# Minibinder replacements at the interface with a CENP-V/GFA domain-containing protein

The target is a CENP-V/GFA domain-containing protein from Alphaproteobacteria.

Target sequence: MLTGSCLCGGVAYEVDAEPAPFVHCHCQTCRKTHGSAFSSVMPVPRAAFRWVRGDELLAAFESSPGKFRRFCTRCGSHIIAERIAQPNVLLRMGCLDTPVAGPARAHIWRSDAASWYDPKEDATPELPEAAASPPPAR

Starting binder sequence: QKLTKKEEMIEYFEELYEEAKNKGKNKLAEFIFYKMIFFDESDNSDEELEELFEEFIEKIKSQ

Backbone model:
């Protein structure tokens, strides 16, 4: 069972399936909708996916014909992308509350990658940091 | 309802994926799985994807 939620906690979902292999997508839409170098994407069976909270907070952006990107209208978190006619939904893995083992299996859409991030050349140093934060209050 | 051309491409990859899995071709199945996500996630037009689709299909069938 996988569980996930948006930043404010108003939207939540459950997936009755084991974690699938996942990828990092560098396409322009992923970069712009997340404000990031890539989106981490896990496909899960539509039949196993259900919203458990926050139907009234969900909106969708149709980024191309038949492709819907669903987000929380209160906090802006992007949660899934889907094509209604397809048997999988694509989780935006940043919203997962369930730990999932890595690494990702591939980077995809590298031709669209940001000019400021190349995973092959990432030698960015780690700096000392605080302990892991607790989940956001809901 | 009529599927988009991209949705038809994704369904064809799904068929090949299941076929590769059923034959125990695990590395081929994994390659096809990534191509399914590649096409499903994309907002590129069907025309932009058509050449890539043909290239990937040829690679899959050569294995």
């Amino acid at each position: 069972m996988l569980t996930g939620s948006c930043l404010c906690g108003g939207v939540a979902y459950e997936v009755d399936a084991e974690p699938a292999p996942f990828v990092h997508c560098h396409c322009q839409t992923c970069r712009k909708t997340h404000g990031s170098a890539f989106s981490s994407v896990m496909p899960v069976p539509r039949a196993a996916f259900r919203w458990v909270r926050g139907d009234e907070l969900l909106a969708a952006f149709e980024s191309s014909p038949g492709k819907f990107r669903r987000f929380c209208t209160r906090c802006g978190s992007h949660i899934i992308a889907e094509r209604i006619a397809q048997p999988n939904v694509l989780l935006r893995m940043g919203c997962l509350d369930t730990p999932v083992a890595g690494p990702a299996r591939a980077h995809i859409w590298r031709s669209d990658a940001a000019s400021w991030y190349d995973p092959k050349e990432d030698a960015t140093p780690e700096l000392p940091e605080a302990a892991a934060s607790p989940p956001p209050a809901r | 309802q009529k599927l988009t051309k991209k949705e038809e491409m994704i369904e064809y990859f799904e068929e090949l994926y299941e076929e590769a899995k059923n034959k125990g071709k695990n590395k081929l199945a994994e390659f096809i799985f990534y191509k399914m996500i590649f096409f499903d996630e994309s907002d590129n037009s069907d025309e932009e994807l058509e050449e890539l689709f043909e290239e990937f299909i040829e690679k899959i069938k050569s294995q």

All structures and binding effects described here are computed predictions, and none has been measured.

## The Asp43 loop and the helices before it

If the binder is given D43L, it is predicted to bind the target far more weakly. Binder Asp43, in the loop after helix 2, fits against the target's Thr29, Ser63 and Ser64, hydrogen-bonds to them, and forms a salt bridge with target Arg69. Leucine is similar in size but offers neither charge nor side-chain hydrogen bonds, which probably makes it a poor match for this polar patch. The mutant's placement on the target is too uncertain to assign new contacts, and the starting design remains the baseline.

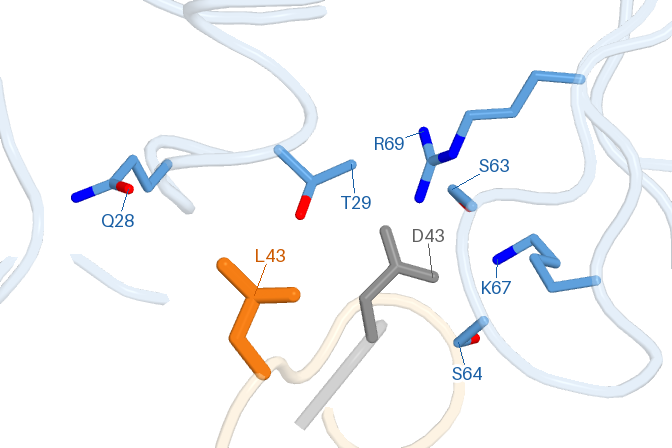
The D43L site with target Thr29, Ser63, Ser64 and Arg69, showing the old side chain in gray, the new one in orange and target residues in blue. In every panel, a dashed line is a polar contact in that particular model; some don't hold up in repeat predictions, and the text doesn't count them.

E7D renders the binder much more potent at binding the target, according to the prediction. In helix 1, binder Glu7 lies against target Arg83 and Gln86 and forms a salt bridge with the arginine. The shorter aspartate keeps that bridge and adds a hydrogen bond to Gln86, while binder Thr4 gains one to Arg83. In exchange, binder Asp40 and Ser42 give up their polar links to Arg83, although Asp40 now rests against it. The shorter acid may let helix 1 engage this part of the target more closely. E7D enters the baseline.

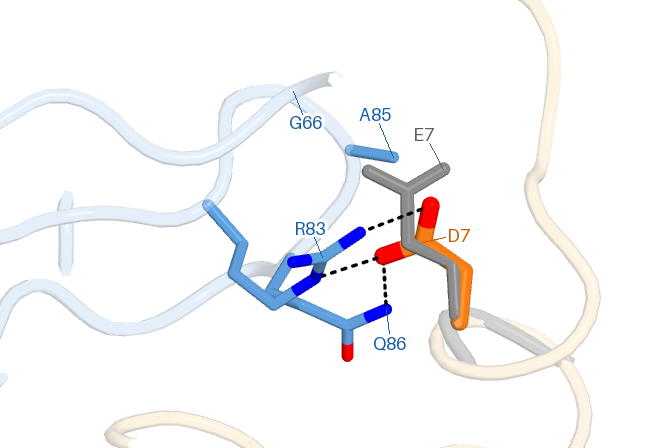
The E7D site with target Arg83, Ala85 and Gln86.

If you make I37T in this binder, computed binding to the target goes down. Binder Ile37, in helix 2, sits against target Val23 and Pro43, whereas threonine only grazes these residues and the neighboring Val41 and Leu90. A smaller, partly polar side chain apparently fills this hydrophobic surface less well. Ile37 is retained.

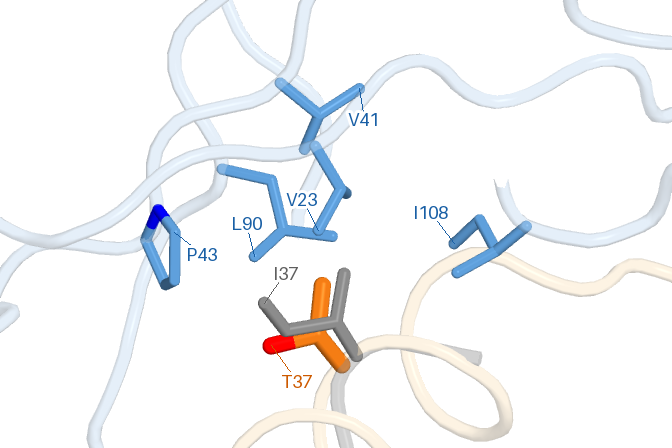
The I37T site with target Val23, Val41, Pro43 and Leu90.

Assuming the binder acquires K6T, the modelled complex is about as stable as before. Binder Lys6, in helix 1, touches target Arg83 and places a positive charge near it. Threonine keeps the contact without the like charge, and binder Leu52 comes against target Trp109. Relieving the repulsion might be expected to help, but no clear benefit appears and the baseline is unchanged.

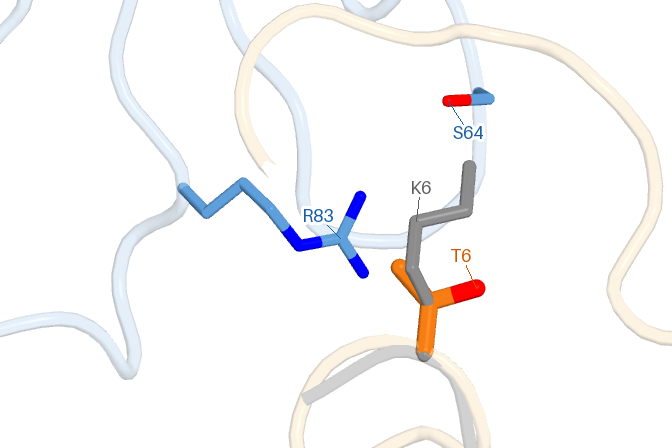
The K6T site with target Ser64 and Arg83.

## Helix 2 and the N-terminal loop

On the matter of L3K, F33Y and F38K together, predicted binding improves. Binder position 3, in the N-terminal loop, only brushes target Ala85 as either leucine or lysine. In helix 2, Tyr33 keeps the phenylalanine's contact with target Pro43, extends to Pro21 and hydrogen-bonds to that proline's backbone. Lys38 preserves the contact and backbone hydrogen bond that Phe38 makes with target Trp109, but loses the contact with Ile108. Binder Leu52 replaces Asn44 among the residues touching Trp109.

The tyrosine hydroxyl is a plausible source of the gain, since it adds a polar anchor to an existing ring contact, but this mutant cannot separate the replacements. All three enter the baseline.

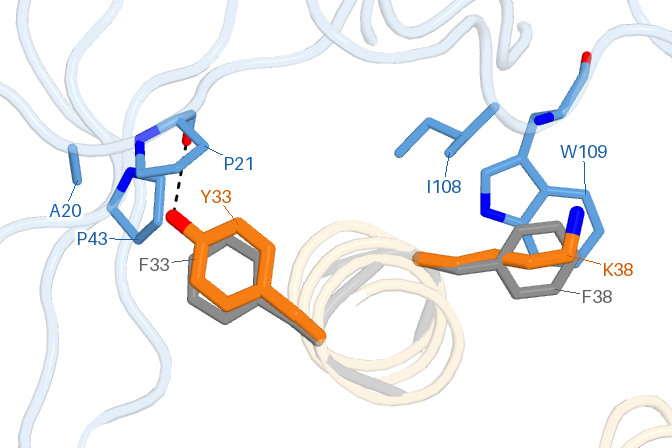
The F33Y and F38K sites with target Pro21, Pro43, Ile108 and Trp109.

With F31E, modelled binding deteriorates versus the baseline. Binder position 31, in helix 2, makes no persistent contact with the target as either residue. Elsewhere, binder Leu49 and Leu52 lose touch with target Trp109, while Asn44 regains it and Asp7 adds a backbone hydrogen bond to target Gln86. The effect seems indirect: the phenylalanine may help position helix 3, which carries both leucines. Phe31 stays.

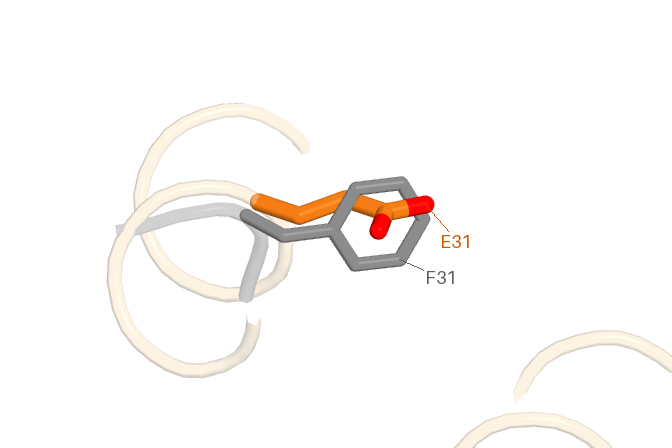
The F31E site, with no target residue close enough to be drawn.

If the binder is given Y34I, it is expected to bind the target about as well as before. Binder Tyr34, in helix 2, lies across target Val23, Arg105 and Ala106. Isoleucine keeps the hydrophobic contacts with Val23 and Ala106 but no longer reaches Arg105, and binder Asn44 picks up target Trp109. This suggests that an aromatic ring is not essential here. With no clear gain, the baseline keeps Tyr34.

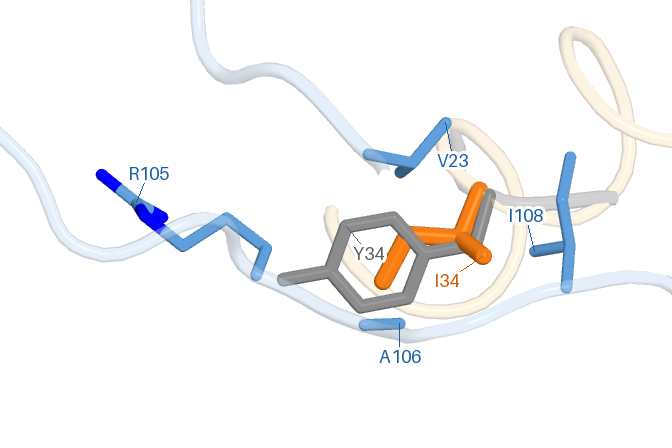
The Y34I site with target Val23, Arg105 and Ala106.

## The loop facing the target's Thr29, Ser63 and Ser64

D43P renders the binder far less potent in its predicted binding to the target. Binder Pro43 touches target Trp109 and keeps none of the aspartate's interactions with Thr29, Ser63, Ser64 or Arg69. Nearby, binder Glu41 loses its contact with target Cys30 and its backbone hydrogen bond to Arg69, though it gains a salt bridge with Lys67. Proline removes the acid and also restricts the backbone, so it may distort the loop as well as abandon the polar patch. It is not adopted.

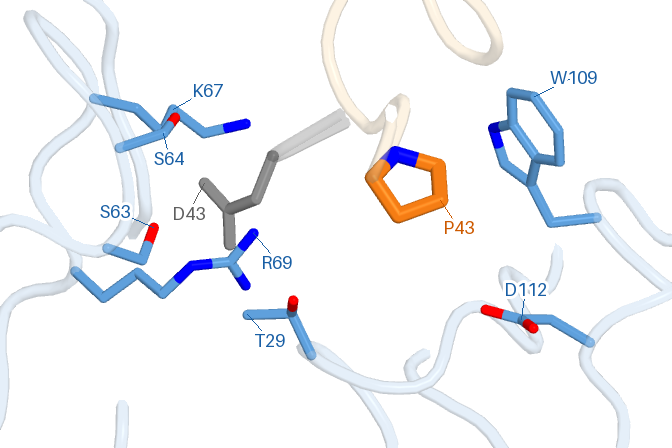
The D43P site with target Thr29, Ser63, Ser64, Arg69 and Trp109.

If you make D43W in this binder, predicted binding drops sharply. The tryptophan only skims target Thr29 and Ser63, and the aspartate's hydrogen bonds and salt bridge disappear. Binder Asp40 also loses target Leu90, and Glu41 loses Cys30. Leucine, proline and tryptophan differ widely in shape yet all fare poorly, so the missing carboxylate is the likeliest common cause. Asp43 remains in the baseline.

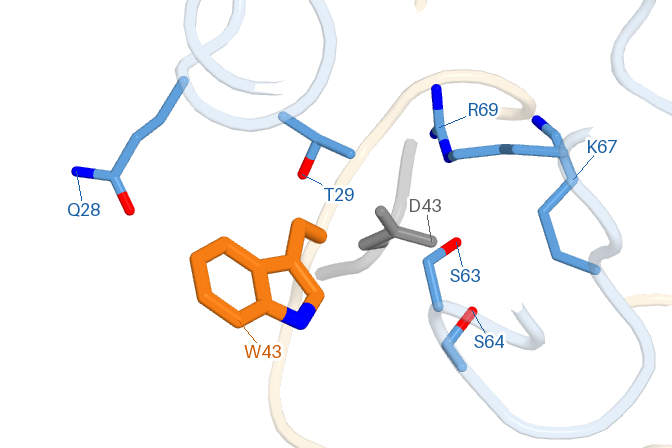
The D43W site with target Thr29, Ser63, Ser64 and Arg69.

## Helix 1 and the middle of helix 2

Assuming the binder acquires E11P, the complex is predicted to be less stable. Binder Glu11 has only slight contact with target Ala85 and Gln86. Proline settles against target Pro87, and binder Asp7 gains a backbone hydrogen bond to Gln86, so the contacts do not explain the decline. Proline lacks the amide hydrogen needed for regular helical bonding and may unsettle helix 1. Glu11 is kept.

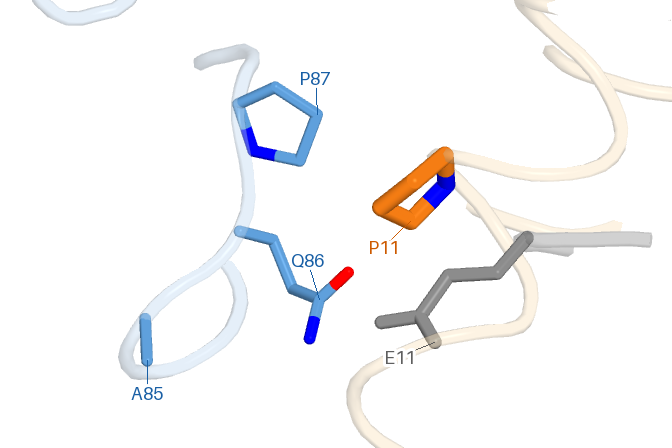
The E11P site with target Ala85, Gln86 and Pro87.

On the matter of K6T, now made in the baseline carrying L3K, F33Y and F38K, computed binding improves. Binder Thr6 again keeps the contact with target Arg83 while removing the lysine's like charge. This time binder Thr4 also reaches target Pro65, and Asp7 adds its backbone hydrogen bond to Gln86. Those additions also occur with D43P and D43W, so they do not guarantee a gain. Charge relief may contribute, but the earlier neutral result suggests that its value depends on the rest of the binder, and the contacts leave the reason unclear. K6T joins the baseline.

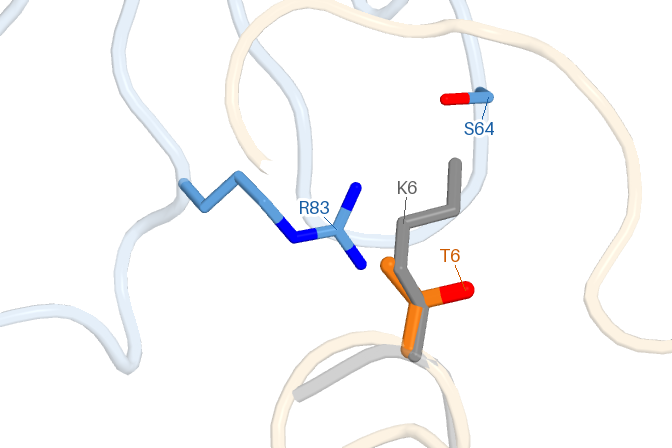
The K6T site with target Ser64 and Arg83.

With I37F, predicted binding weakens relative to the baseline. Phenylalanine keeps the isoleucine's contacts with target Val23 and Pro43 and adds Val41. However, binder Tyr33, one helical turn away, loses its hold on target Pro21 and Pro43, including the hydrogen bond. New contacts from binder Glu11 and Glu41 evidently do not compensate. The larger ring may displace its neighbor, and together with I37T this points to a site suited to a medium-sized hydrophobic residue. Ile37 stays.

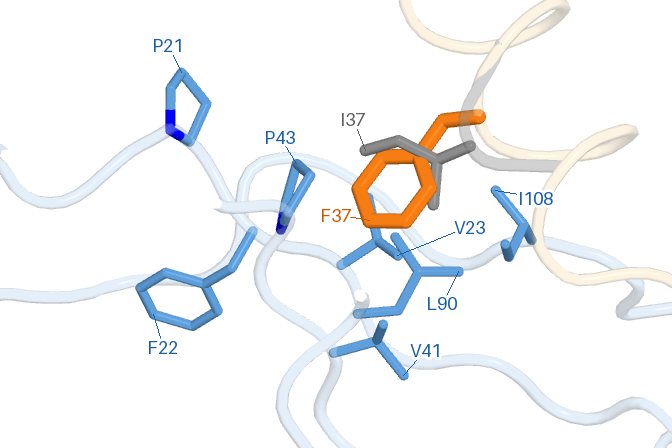
The I37F site with target Pro21, Val23, Val41 and Pro43.

If the binder is given I10Y, the prediction is that it binds the target far worse. Isoleucine and tyrosine at this helix 1 position both touch target Gln86, but the surrounding contacts shift. Binder Thr4 loses target Pro65 and its hydrogen bond to Arg83, and Thr6 also loses Arg83, which instead bonds to the backbone at binder Asp40 and Ser42. The bulky ring may push the start of helix 1 away, partly reversing the rearrangement seen with E7D. The baseline retains Ile10.

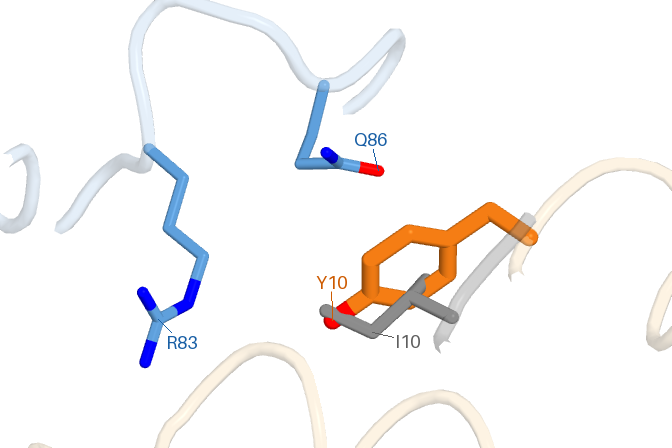
The I10Y site with target Arg83 and Gln86.

## Helix 3 and the target's Trp109

L49M renders the binder neither clearly more nor less potent in modelled binding. Binder Leu49, in helix 3, rests against target Trp109, and methionine does the same with no change elsewhere. Either side chain appears long and hydrophobic enough to meet the indole ring. The baseline keeps leucine.

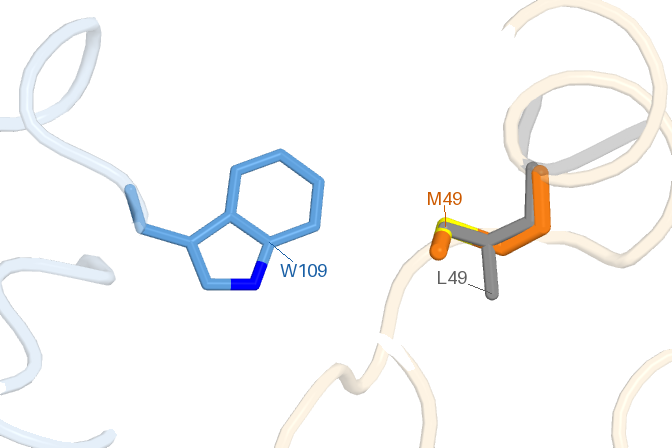
The L49M site with target Trp109.

If you make L49A in this binder, computed binding falls steeply. Alanine has no lasting contact with the target, so this position's interaction with Trp109 is lost. Binder Asp43 also sits less closely against target Thr29, while Ser42 gains a backbone hydrogen bond to Arg83. Given the tolerance of methionine, the likely requirement is hydrophobic reach, which a methyl group cannot provide. Leu49 remains.

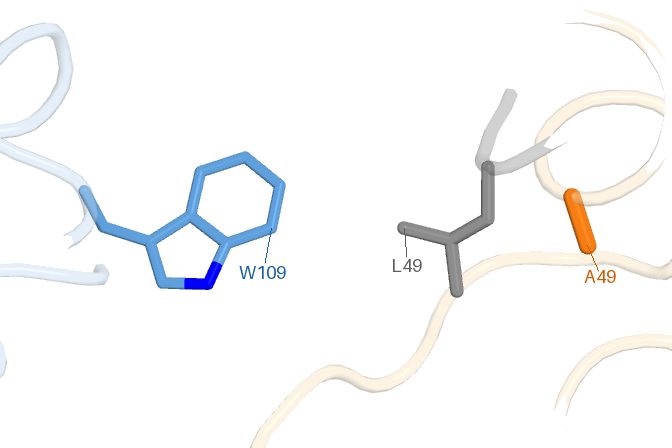
The L49A site with target Trp109.

## The binder face from helix 1 to the Asp43 loop

Assuming the binder acquires D7Y, Y33F and F39L, the predicted complex is much less stable. Binder Tyr7 lies against target Ala85 and Gln86 and hydrogen-bonds to the Ala85 backbone, but forfeits the aspartate's salt bridge with Arg83 and hydrogen bonds to Gln86. Binder Thr4 loses target Pro65 and Arg83, and the arginine pairs with binder Asp40 again. Phe33 keeps the ring contacts with target Pro21 and Pro43 without the hydrogen bond, while binder position 39 remains marginal to Arg83. The loss of the acid is a reasonable suspect, although no replacement is isolated. None is carried forward.

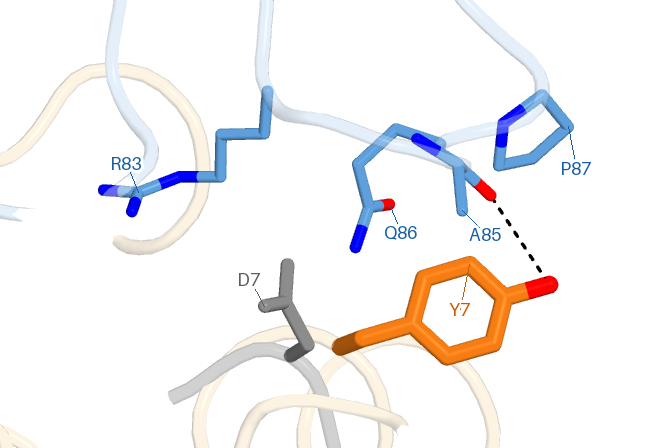
The D7Y site with target Arg83, Ala85, Gln86 and Pro87.

On the matter of I37T, K38R and D40S, all in helix 2, predicted binding suffers greatly. Binder Thr37 keeps target Pro43 but loses Val23. Arg38 maintains the lysine's interactions with target Trp109 and adds Ile108. Ser40 retains the backbone hydrogen bond to target Lys67 and the contact with Leu90, but lacks the aspartate's salt bridge with Lys67 and contact with Arg83. I37T alone is unfavorable in an earlier baseline and probably contributes, and removing an acid beside basic residues may add to the cost. The baseline is unchanged.

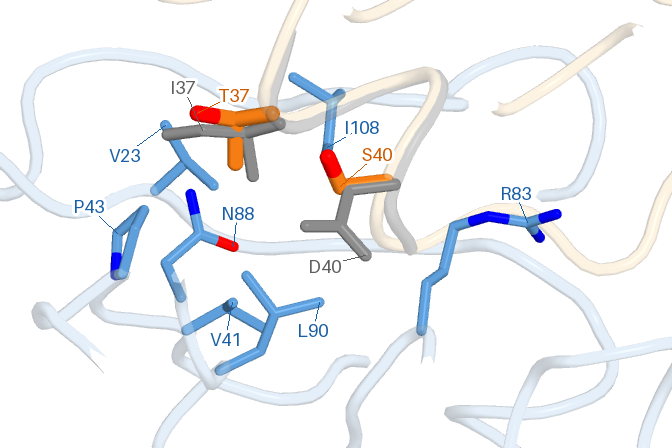
The D40S and I37T sites with target Val23, Pro43, Arg83 and Leu90.

With Y33W, K38L and N44E, computed binding deteriorates greatly versus the baseline. Binder Trp33 covers target Pro21, Val23 and Pro43 but loses the tyrosine's hydrogen bond, and binder Ile37 loses Val23. Leu38 interacts with target Trp109 much as lysine does. In the loop, Glu44 meets Trp109 more fully than asparagine but brings a negative charge close to target Asp112. Crowding in helix 2 and charge repulsion are both plausible, and their shares cannot be separated. This mutant is not adopted.

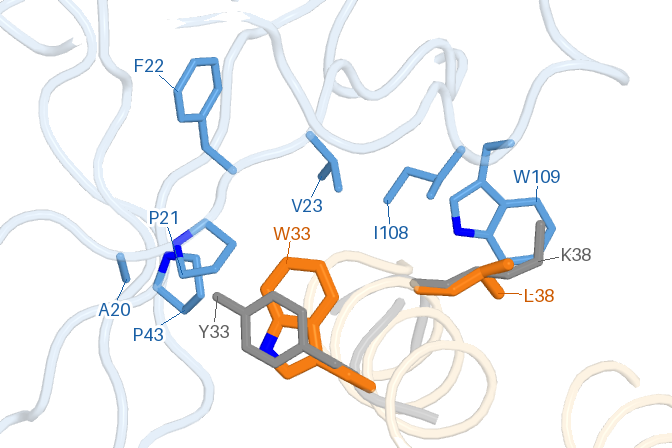
The Y33W and K38L sites with target Pro21, Val23, Pro43 and Trp109.

## The assembled interface

The best design carries L3K, K6T, E7D, F33Y and F38K. It is predicted to bind far better than the starting design, and its interface is modelled with confidence.

Final binder sequence: QKKTKTDEMIEYFEELYEEAKNKGKNKLAEFIYYKMIKFDESDNSDEELEELFEEFIEKIKSQ

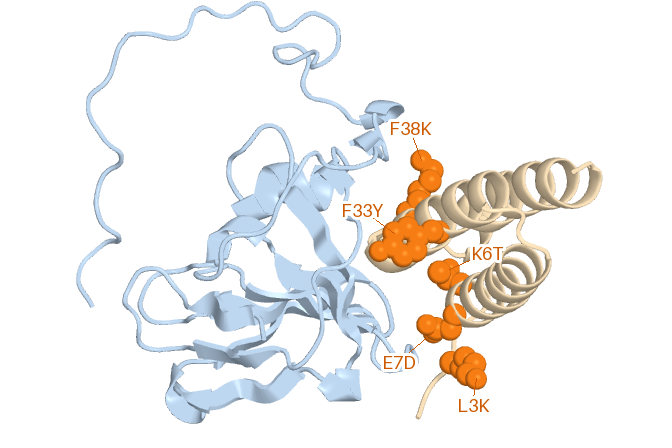
The whole final complex, with the target in pale blue, the binder in pale orange and the side chains that differ from the start as orange spheres.

The predictions favor acidic binder residues opposite the target's basic and polar surface. Asp43 serves target Thr29, Ser63, Ser64 and Arg69, while Asp7 suits Arg83 and Gln86 better than the longer glutamate. A neutral threonine at binder position 6 is at least as good as lysine. Binder Asp40 pairs with target Lys67, Glu41 with Arg69 and Arg92, and Glu30 with Arg105, although none of these acids is tested alone.

On the hydrophobic surfaces, the predictions favor a match in size: isoleucine at binder position 37 against target Val23 and Pro43, and leucine or methionine at 49 against Trp109. Binder position 34 accepts tyrosine or isoleucine. Tyrosine at 33 adds a hydrogen bond to target Pro21, and position 38 keeps its backbone hydrogen bond to Trp109 with varied side chains, but the evidence for both comes from combined replacements.

The predictions disfavor nonpolar replacements of binder Asp43, alanine at 49, threonine or phenylalanine at 37, and tyrosine at 10. They also disfavor proline at 11 and glutamate at 31, where preserving the binder's own structure appears to matter more than direct contact with the target.